The target was a MoaF-related domain-containing protein from Gammaproteobacteria.

Target sequence: MNPQLTQLSGLRFQIDYPDFSFENQYLDEKTIVWKSINGPSMTGKDAGEEVTEQATVINLAVNQFLVSWVEESGLGVTQHLNFSSGQIHSLIRDDKNIIAETGKLTILN

Starting minibinder sequence: SSGPFTPEEATRLANMMIKVGQLQGLEGVEKFMKHYSIEELEQGVERLEEILDERIAEAEQVSEEEAERAREQKREVMAKLREALRRRKAQ

Predicted complex (target, then binder):
Amino acid sequence: MNPQLTQLSGLRFQIDYPDFSFENQYLDEKTIVWKSINGPSMTGKDAGEEVTEQATVINLAVNQFLVSWVEESGLGVTQHLNFSSGQIHSLIRDDKNIIAETGKLTILN
Amino acid sequence: SSGPFTPEEATRLANMMIKVGQLQGLEGVEKFMKHYSIEELEQGVERLEEILDERIAEAEQVSEEEAERAREQKREVMAKLREALRRRKAQ
């Protein structure tokens, strides 16, 4: 049965990009905790180290969200989450540079 | 194998160093490298050069223009990563 999500509060899920993976947990509708699973994050957080962010979350449709936050380092992260397809598309940027990643979503709870 | 990583782990490190370098430049790669030993980084940089050589070989099958673009990319990436590694070893 596919999920029928209209908000992220309480959701825990894994993101698998080709070369790195994260676990995300929403403590409420906008408070996200993330941690890297397979090594340090791009900003140097150790695997398993939890980081809390305040995200802007837009529910685009059932199971689809646009999410964005700015990390302590100044990096901006924007994600399109589609729990129906199991796909995530992310943009990670600073003042001058942008990279994009496509990955897969797995709900953990 | 001849290093601390499996081939899969070395490939992951190589690809992450490219991405960190694209986003955050030399300074970002230096910071990222602090999480790894020199032996691990040497294996990752060696694996990265192999990956870039594979991309050049693939580009050569397309055109000389694509091949030269890939060779230029390799030069830029390797120069940045070898400088970052040199700085890491000097610390």

All structures and binding effects described here were predicted computationally, and none was measured in an experiment.

The first mutant changed the binder's M to S at position 16, in helix 1, and was predicted to be harmless. Serine touched target F20 as methionine had, suggesting that the longer side chain added little. The starting design remained the template, the best design so far and the basis for the next mutant.

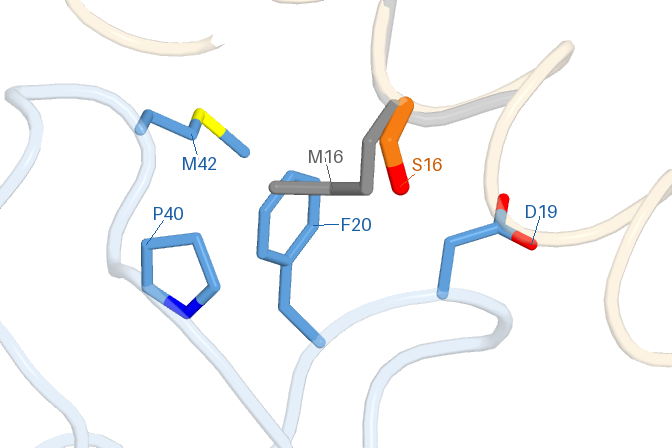
M (gray) to S (orange) at position 16, with target D19, F20, P40 and M42 in blue. Throughout, dashed lines are the polar contacts of just the one model drawn; the text counts only contacts that most of the models share.

M to Q at position 16 gave a far better predicted binder. Glutamine kept the contact with target F20, reached target D19 and hydrogen-bonded to its backbone. An amide can satisfy a backbone group as methionine cannot, which probably explained the gain. This mutant became the template.

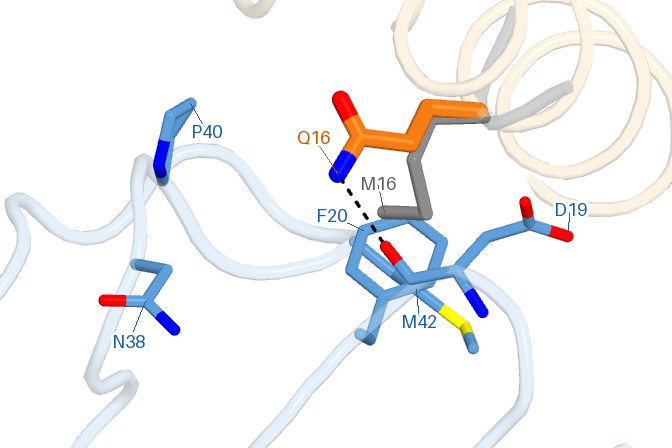
M to Q at position 16, with target D19, F20, P40 and M42.

L to Q at position 23, in helix 1, underperformed in silico. Leucine had rested against the target's strand residues L75, I92, R93 and I99. Glutamine kept most of these contacts and hydrogen-bonded to target D94 and the N97 backbone, but this apparently did not repay the cost of placing a polar group among hydrophobic ones.

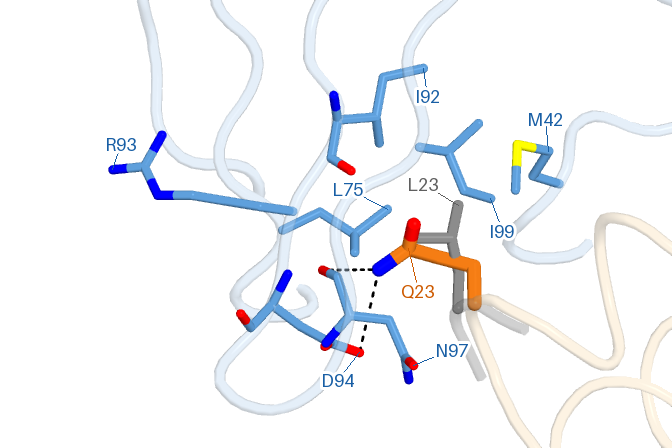
L to Q at position 23, with target L75, I92, D94, N97 and I99.

For K to N at position 19, in helix 1, the predicted effect was negative. Lysine had formed salt bridges with target D19 and E101. The shorter, neutral asparagine hardly reached either, and the lost charge pairing was the likely cause.

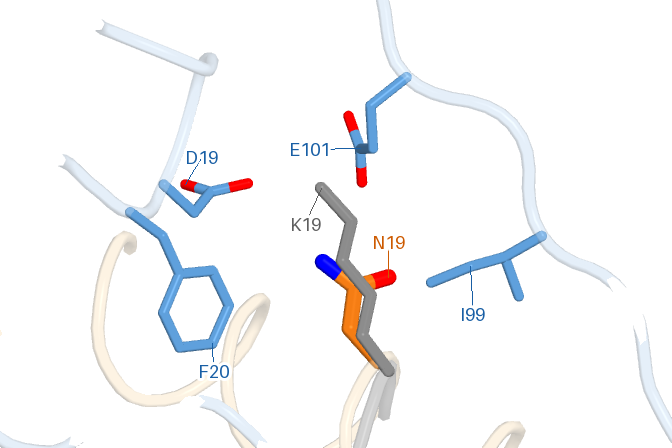
K to N at position 19, with target D19, F20 and E101.

H to E at position 35, in helix 2, was predicted to be harmful. Histidine had hydrogen-bonded to target D46 and the G44 backbone, whereas glutamate kept only the contact with target P40. Its negative charge may also have been unwelcome near D46.

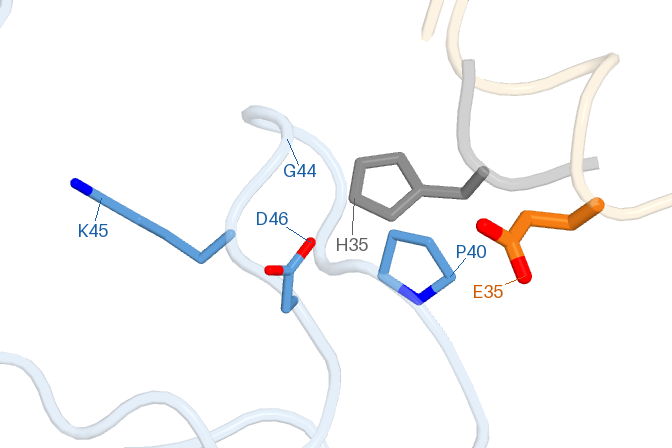
H to E at position 35, with target P40, G44, K45 and D46.

Q to M at position 22, in helix 1, outperformed the template in silico. Glutamine had only grazed target N97 and I99. Methionine lay against both, and its backbone hydrogen-bonded to N97. A nonpolar side chain plausibly suited the isoleucine better, and the mutation was carried forward.

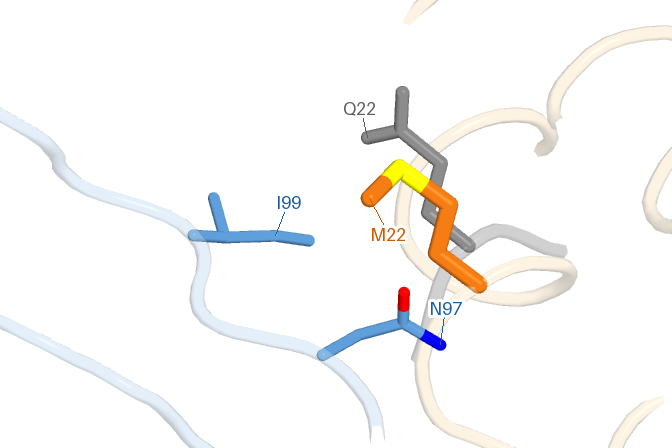
Q to M at position 22, with target N97 and I99.

F to Y at position 32, in helix 2, made a far poorer predicted binder. The ring stayed on target P40, gained contact with target F20 and hydrogen-bonded to the P40 backbone. These additions did not explain the drop, although elsewhere binder R12 lost its hydrogen bond to the target D19 backbone and binder M22 its packing against target N97.

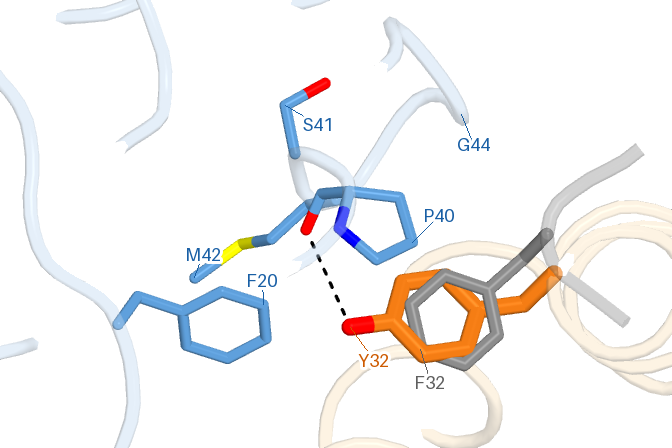
F to Y at position 32, with target F20, P40 and M42.

Y to I at position 36, in a binder loop, was predicted to be severely damaging. Tyrosine had leaned on target P40, while isoleucine made no lasting contact with the target. Aromatic rings stack well against proline, and the shorter, branched side chain probably could not substitute.

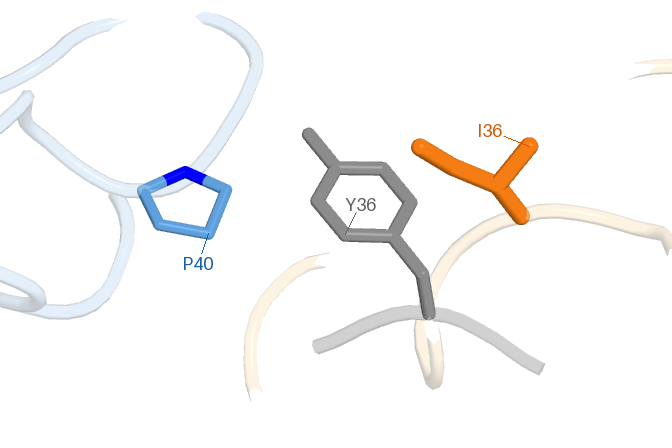
Y to I at position 36, with target P40.

With Q to A at position 16, the mutant underperformed in silico. Alanine still touched target F20 but lost the contact with target D19 and the hydrogen bond to its backbone, supporting the idea that glutamine's advantage lay there.

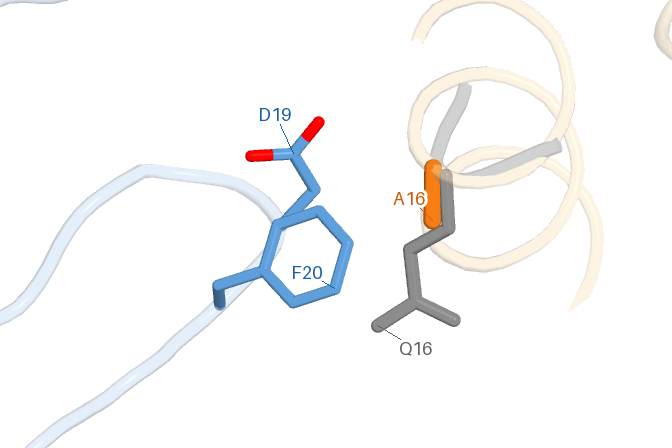
Q to A at position 16, with target D19 and F20.

N to K at position 15, in helix 1, was predicted to be tolerated, and the template stayed as it was. Both residues sat against target D19. Lysine formed no salt bridge with it, which may be why the added charge brought no clear benefit.

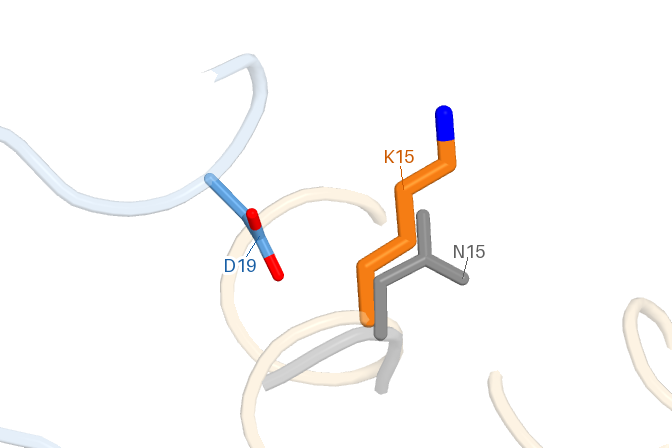
N to K at position 15, with target D19.

The predicted effect of K to R at position 19 was negative. Arginine kept the salt bridge to target E101 and hydrogen-bonded to the target A100 backbone, but gave up the bridge to D19 and lysine's packing against M42, I99 and E101. Positive charge alone seemed insufficient without lysine's fit between the acidic residues.

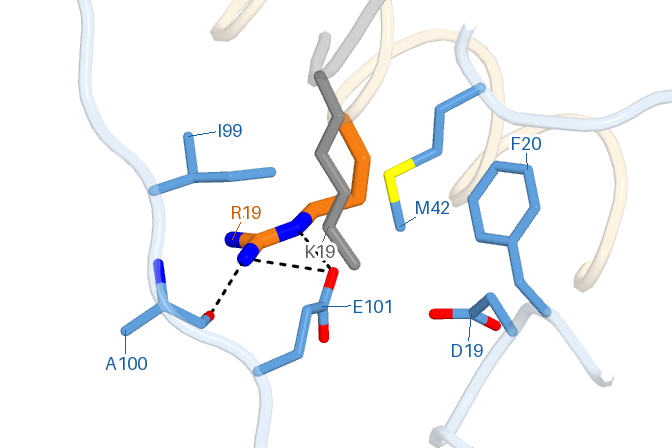
K to R at position 19, with target D19, M42, I99, A100 and E101.

Q to K at position 24, in a binder loop, yielded a poorer predicted binder. Glutamine had rested on target T43, whereas lysine only brushed M42, T43 and S73. These uncharged target residues offered no salt bridge to make up for the lost packing.

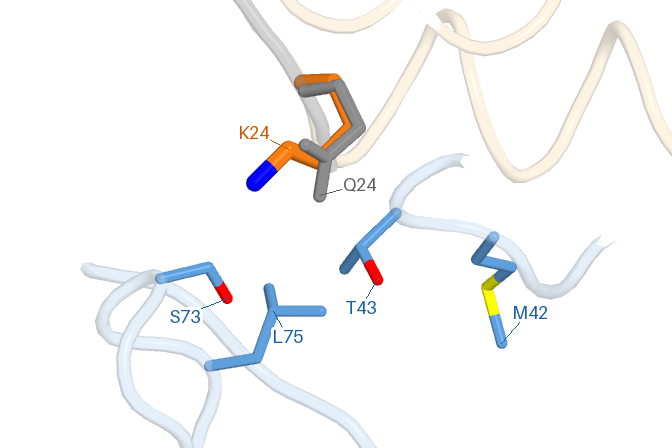
Q to K at position 24, with target M42, T43, S73 and L75.

Q to H at position 24 was predicted to be very harmful. Histidine kept the contact with target T43, reached L75 and hydrogen-bonded to the M42 backbone. However, the neighbouring binder L23 lost its contacts with target M42, R93 and N97, so the ring may have displaced a more valuable residue.

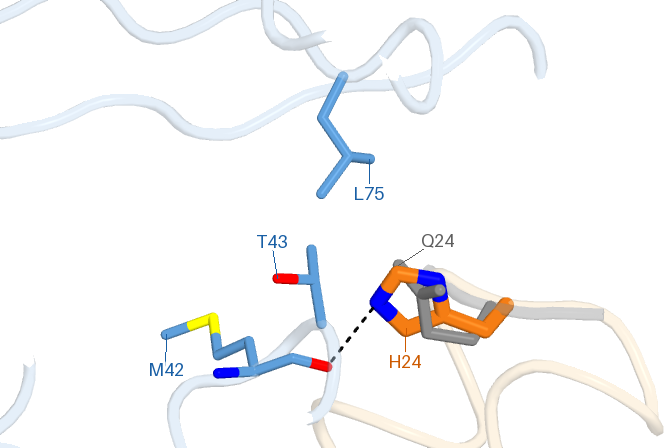
Q to H at position 24, with target M42, T43 and L75.

L to Y at position 23 underperformed by a wide margin in silico. Tyrosine retained most of leucine's partners and hydrogen-bonded to the backbones of target I92 and I99, while binder K19 lost its packing against target E101. The contacts gave no clear reason for so large a drop, though the site may have been ill suited to a bulky ring with a polar tip.

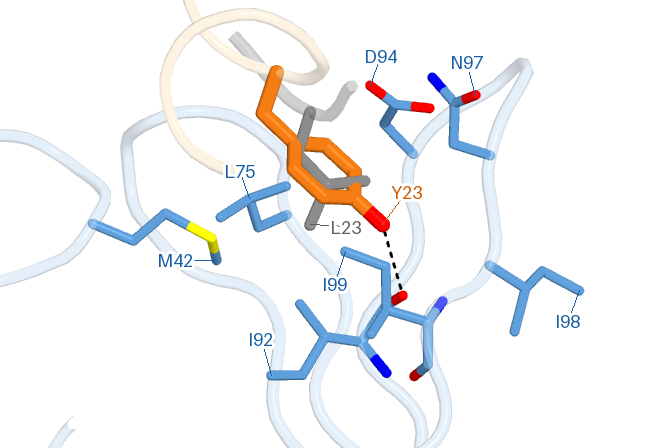
L to Y at position 23, with target M42, L75, I92, D94 and I99.

Q to M at position 16, which restored the starting residue, had a strongly negative predicted effect. Methionine touched target F20 and M42 but lacked the hydrogen bond to the target D19 backbone. Hydrophobic contact appeared to be no replacement for that polar anchor.

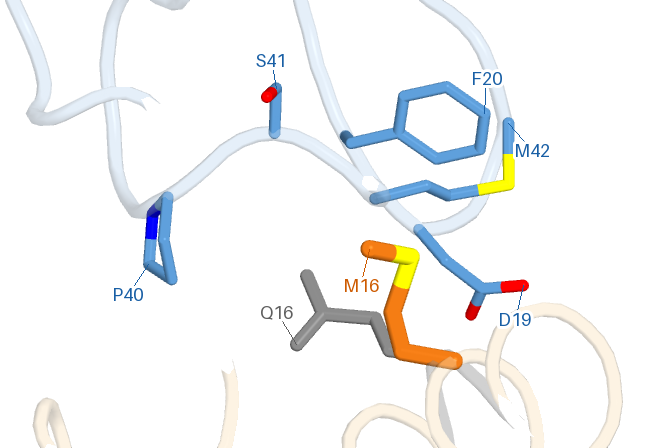
Q to M at position 16, with target D19, F20 and M42.

L to N at position 23 produced a far poorer predicted binder. Asparagine hydrogen-bonded to target D94 but lost leucine's contacts with target I92, R93 and N97. As with glutamine, an amide seemed a poor match for this largely hydrophobic patch, and the shorter one covered less of it.

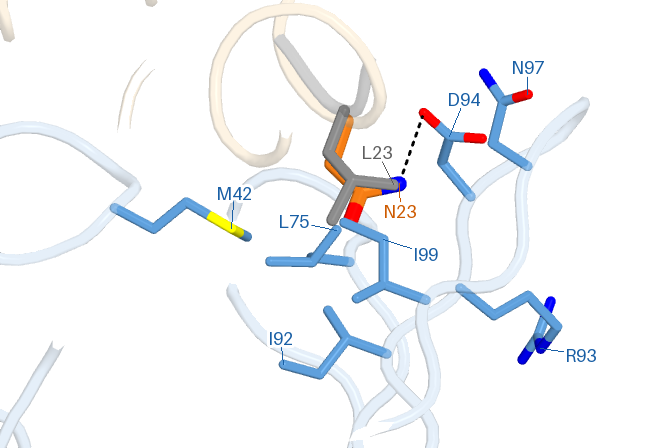
L to N at position 23, with target L75, I92, R93, D94 and N97.

K to R at position 31, in helix 2, was predicted to be damaging. Lysine had lain against target G44, despite the like charge of target K45 nearby. Arginine only skimmed target T43, and binder R12, M22 and L23 also lost contacts, so the cost may have been spread across the interface.

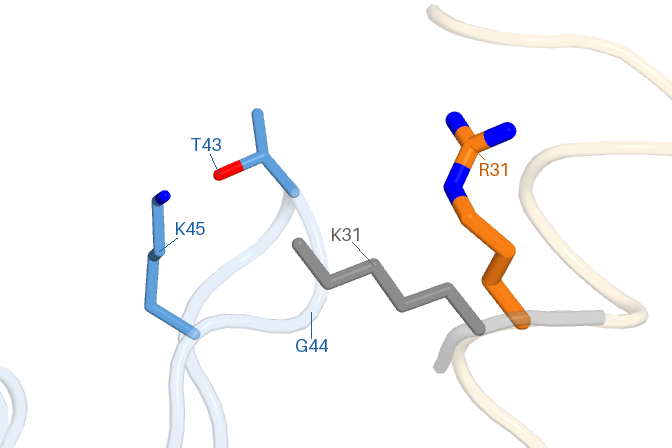
K to R at position 31, with target T43, G44 and K45.

For A to V at position 10, in helix 1, the predicted effect was neutral. Neither residue made steady contact with the target, which was consistent with the result. The template kept alanine.

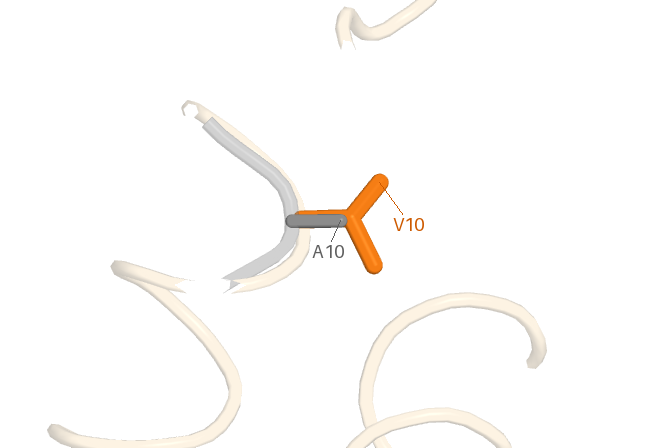
A to V at position 10, with no target residue close enough to be drawn.

Q to V at position 24 was predicted to be advantageous. Valine preserved the contact with target T43 and added one with target M42. Being compact and nonpolar, it probably fitted against the methionine without disturbing binder L23, which kept all its partners. This mutant became the template.

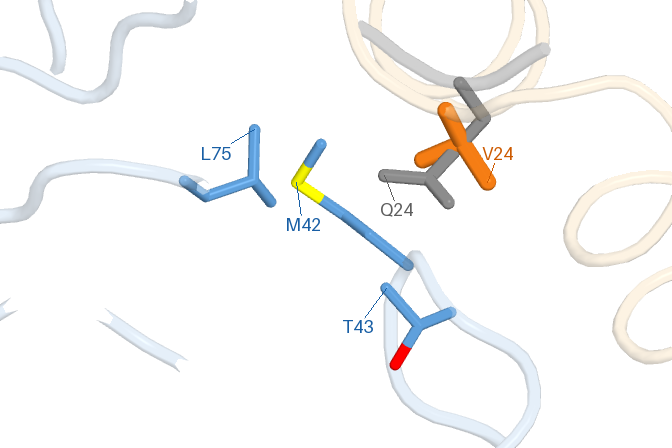
Q to V at position 24, with target M42, T43 and L75.

The best design overall combined M to Q at position 16, Q to M at position 22 and Q to V at position 24. It was a far better predicted binder than the starting design, and its interface was modelled with confidence.

Final sequence: SSGPFTPEEATRLANQMIKVGMLVGLEGVEKFMKHYSIEELEQGVERLEEILDERIAEAEQVSEEEAERAREQKREVMAKLREALRRRKAQ

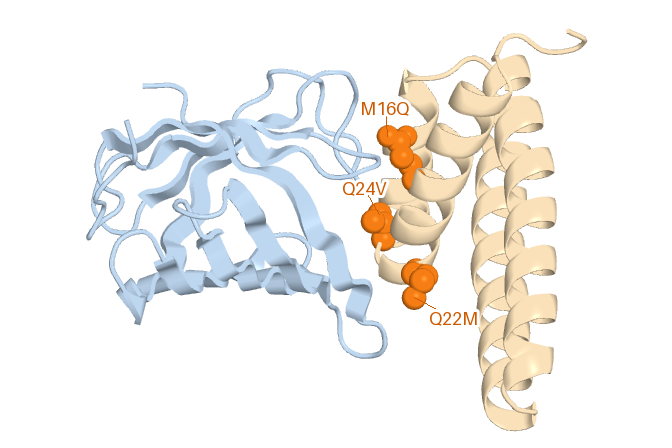
The final complex, with the target in pale blue, the binder in pale orange and the mutated side chains as orange spheres.

On binder helix 1, the predictions favored glutamine at position 16 to hydrogen-bond with the target D19 backbone, and lysine at position 19 to bridge target D19 and E101. They also favored a hydrophobic run just beyond: methionine at 22 against target N97 and I99, leucine at 23 among target M42, L75, I92 and I99, and a compact valine at 24 against target M42 and T43. Along the target loop from P40 to D46, the preferred binder residues were lysine at 31, phenylalanine at 32, a hydrogen-bonding histidine at 35 and an aromatic tyrosine at 36. Positions 10 and 15 tolerated the substitutions tried.

The changes to avoid, according to the predictions, were amides or tyrosine at 23, lysine or histidine at 24, asparagine at 19, glutamate at 35 and isoleucine at 36. Even the conservative swaps to arginine at 19 or 31 and to tyrosine at 32 were disfavored. A new hydrogen bond accompanied a predicted gain at position 16, but did not rescue side chains that seemed to fit their surroundings poorly.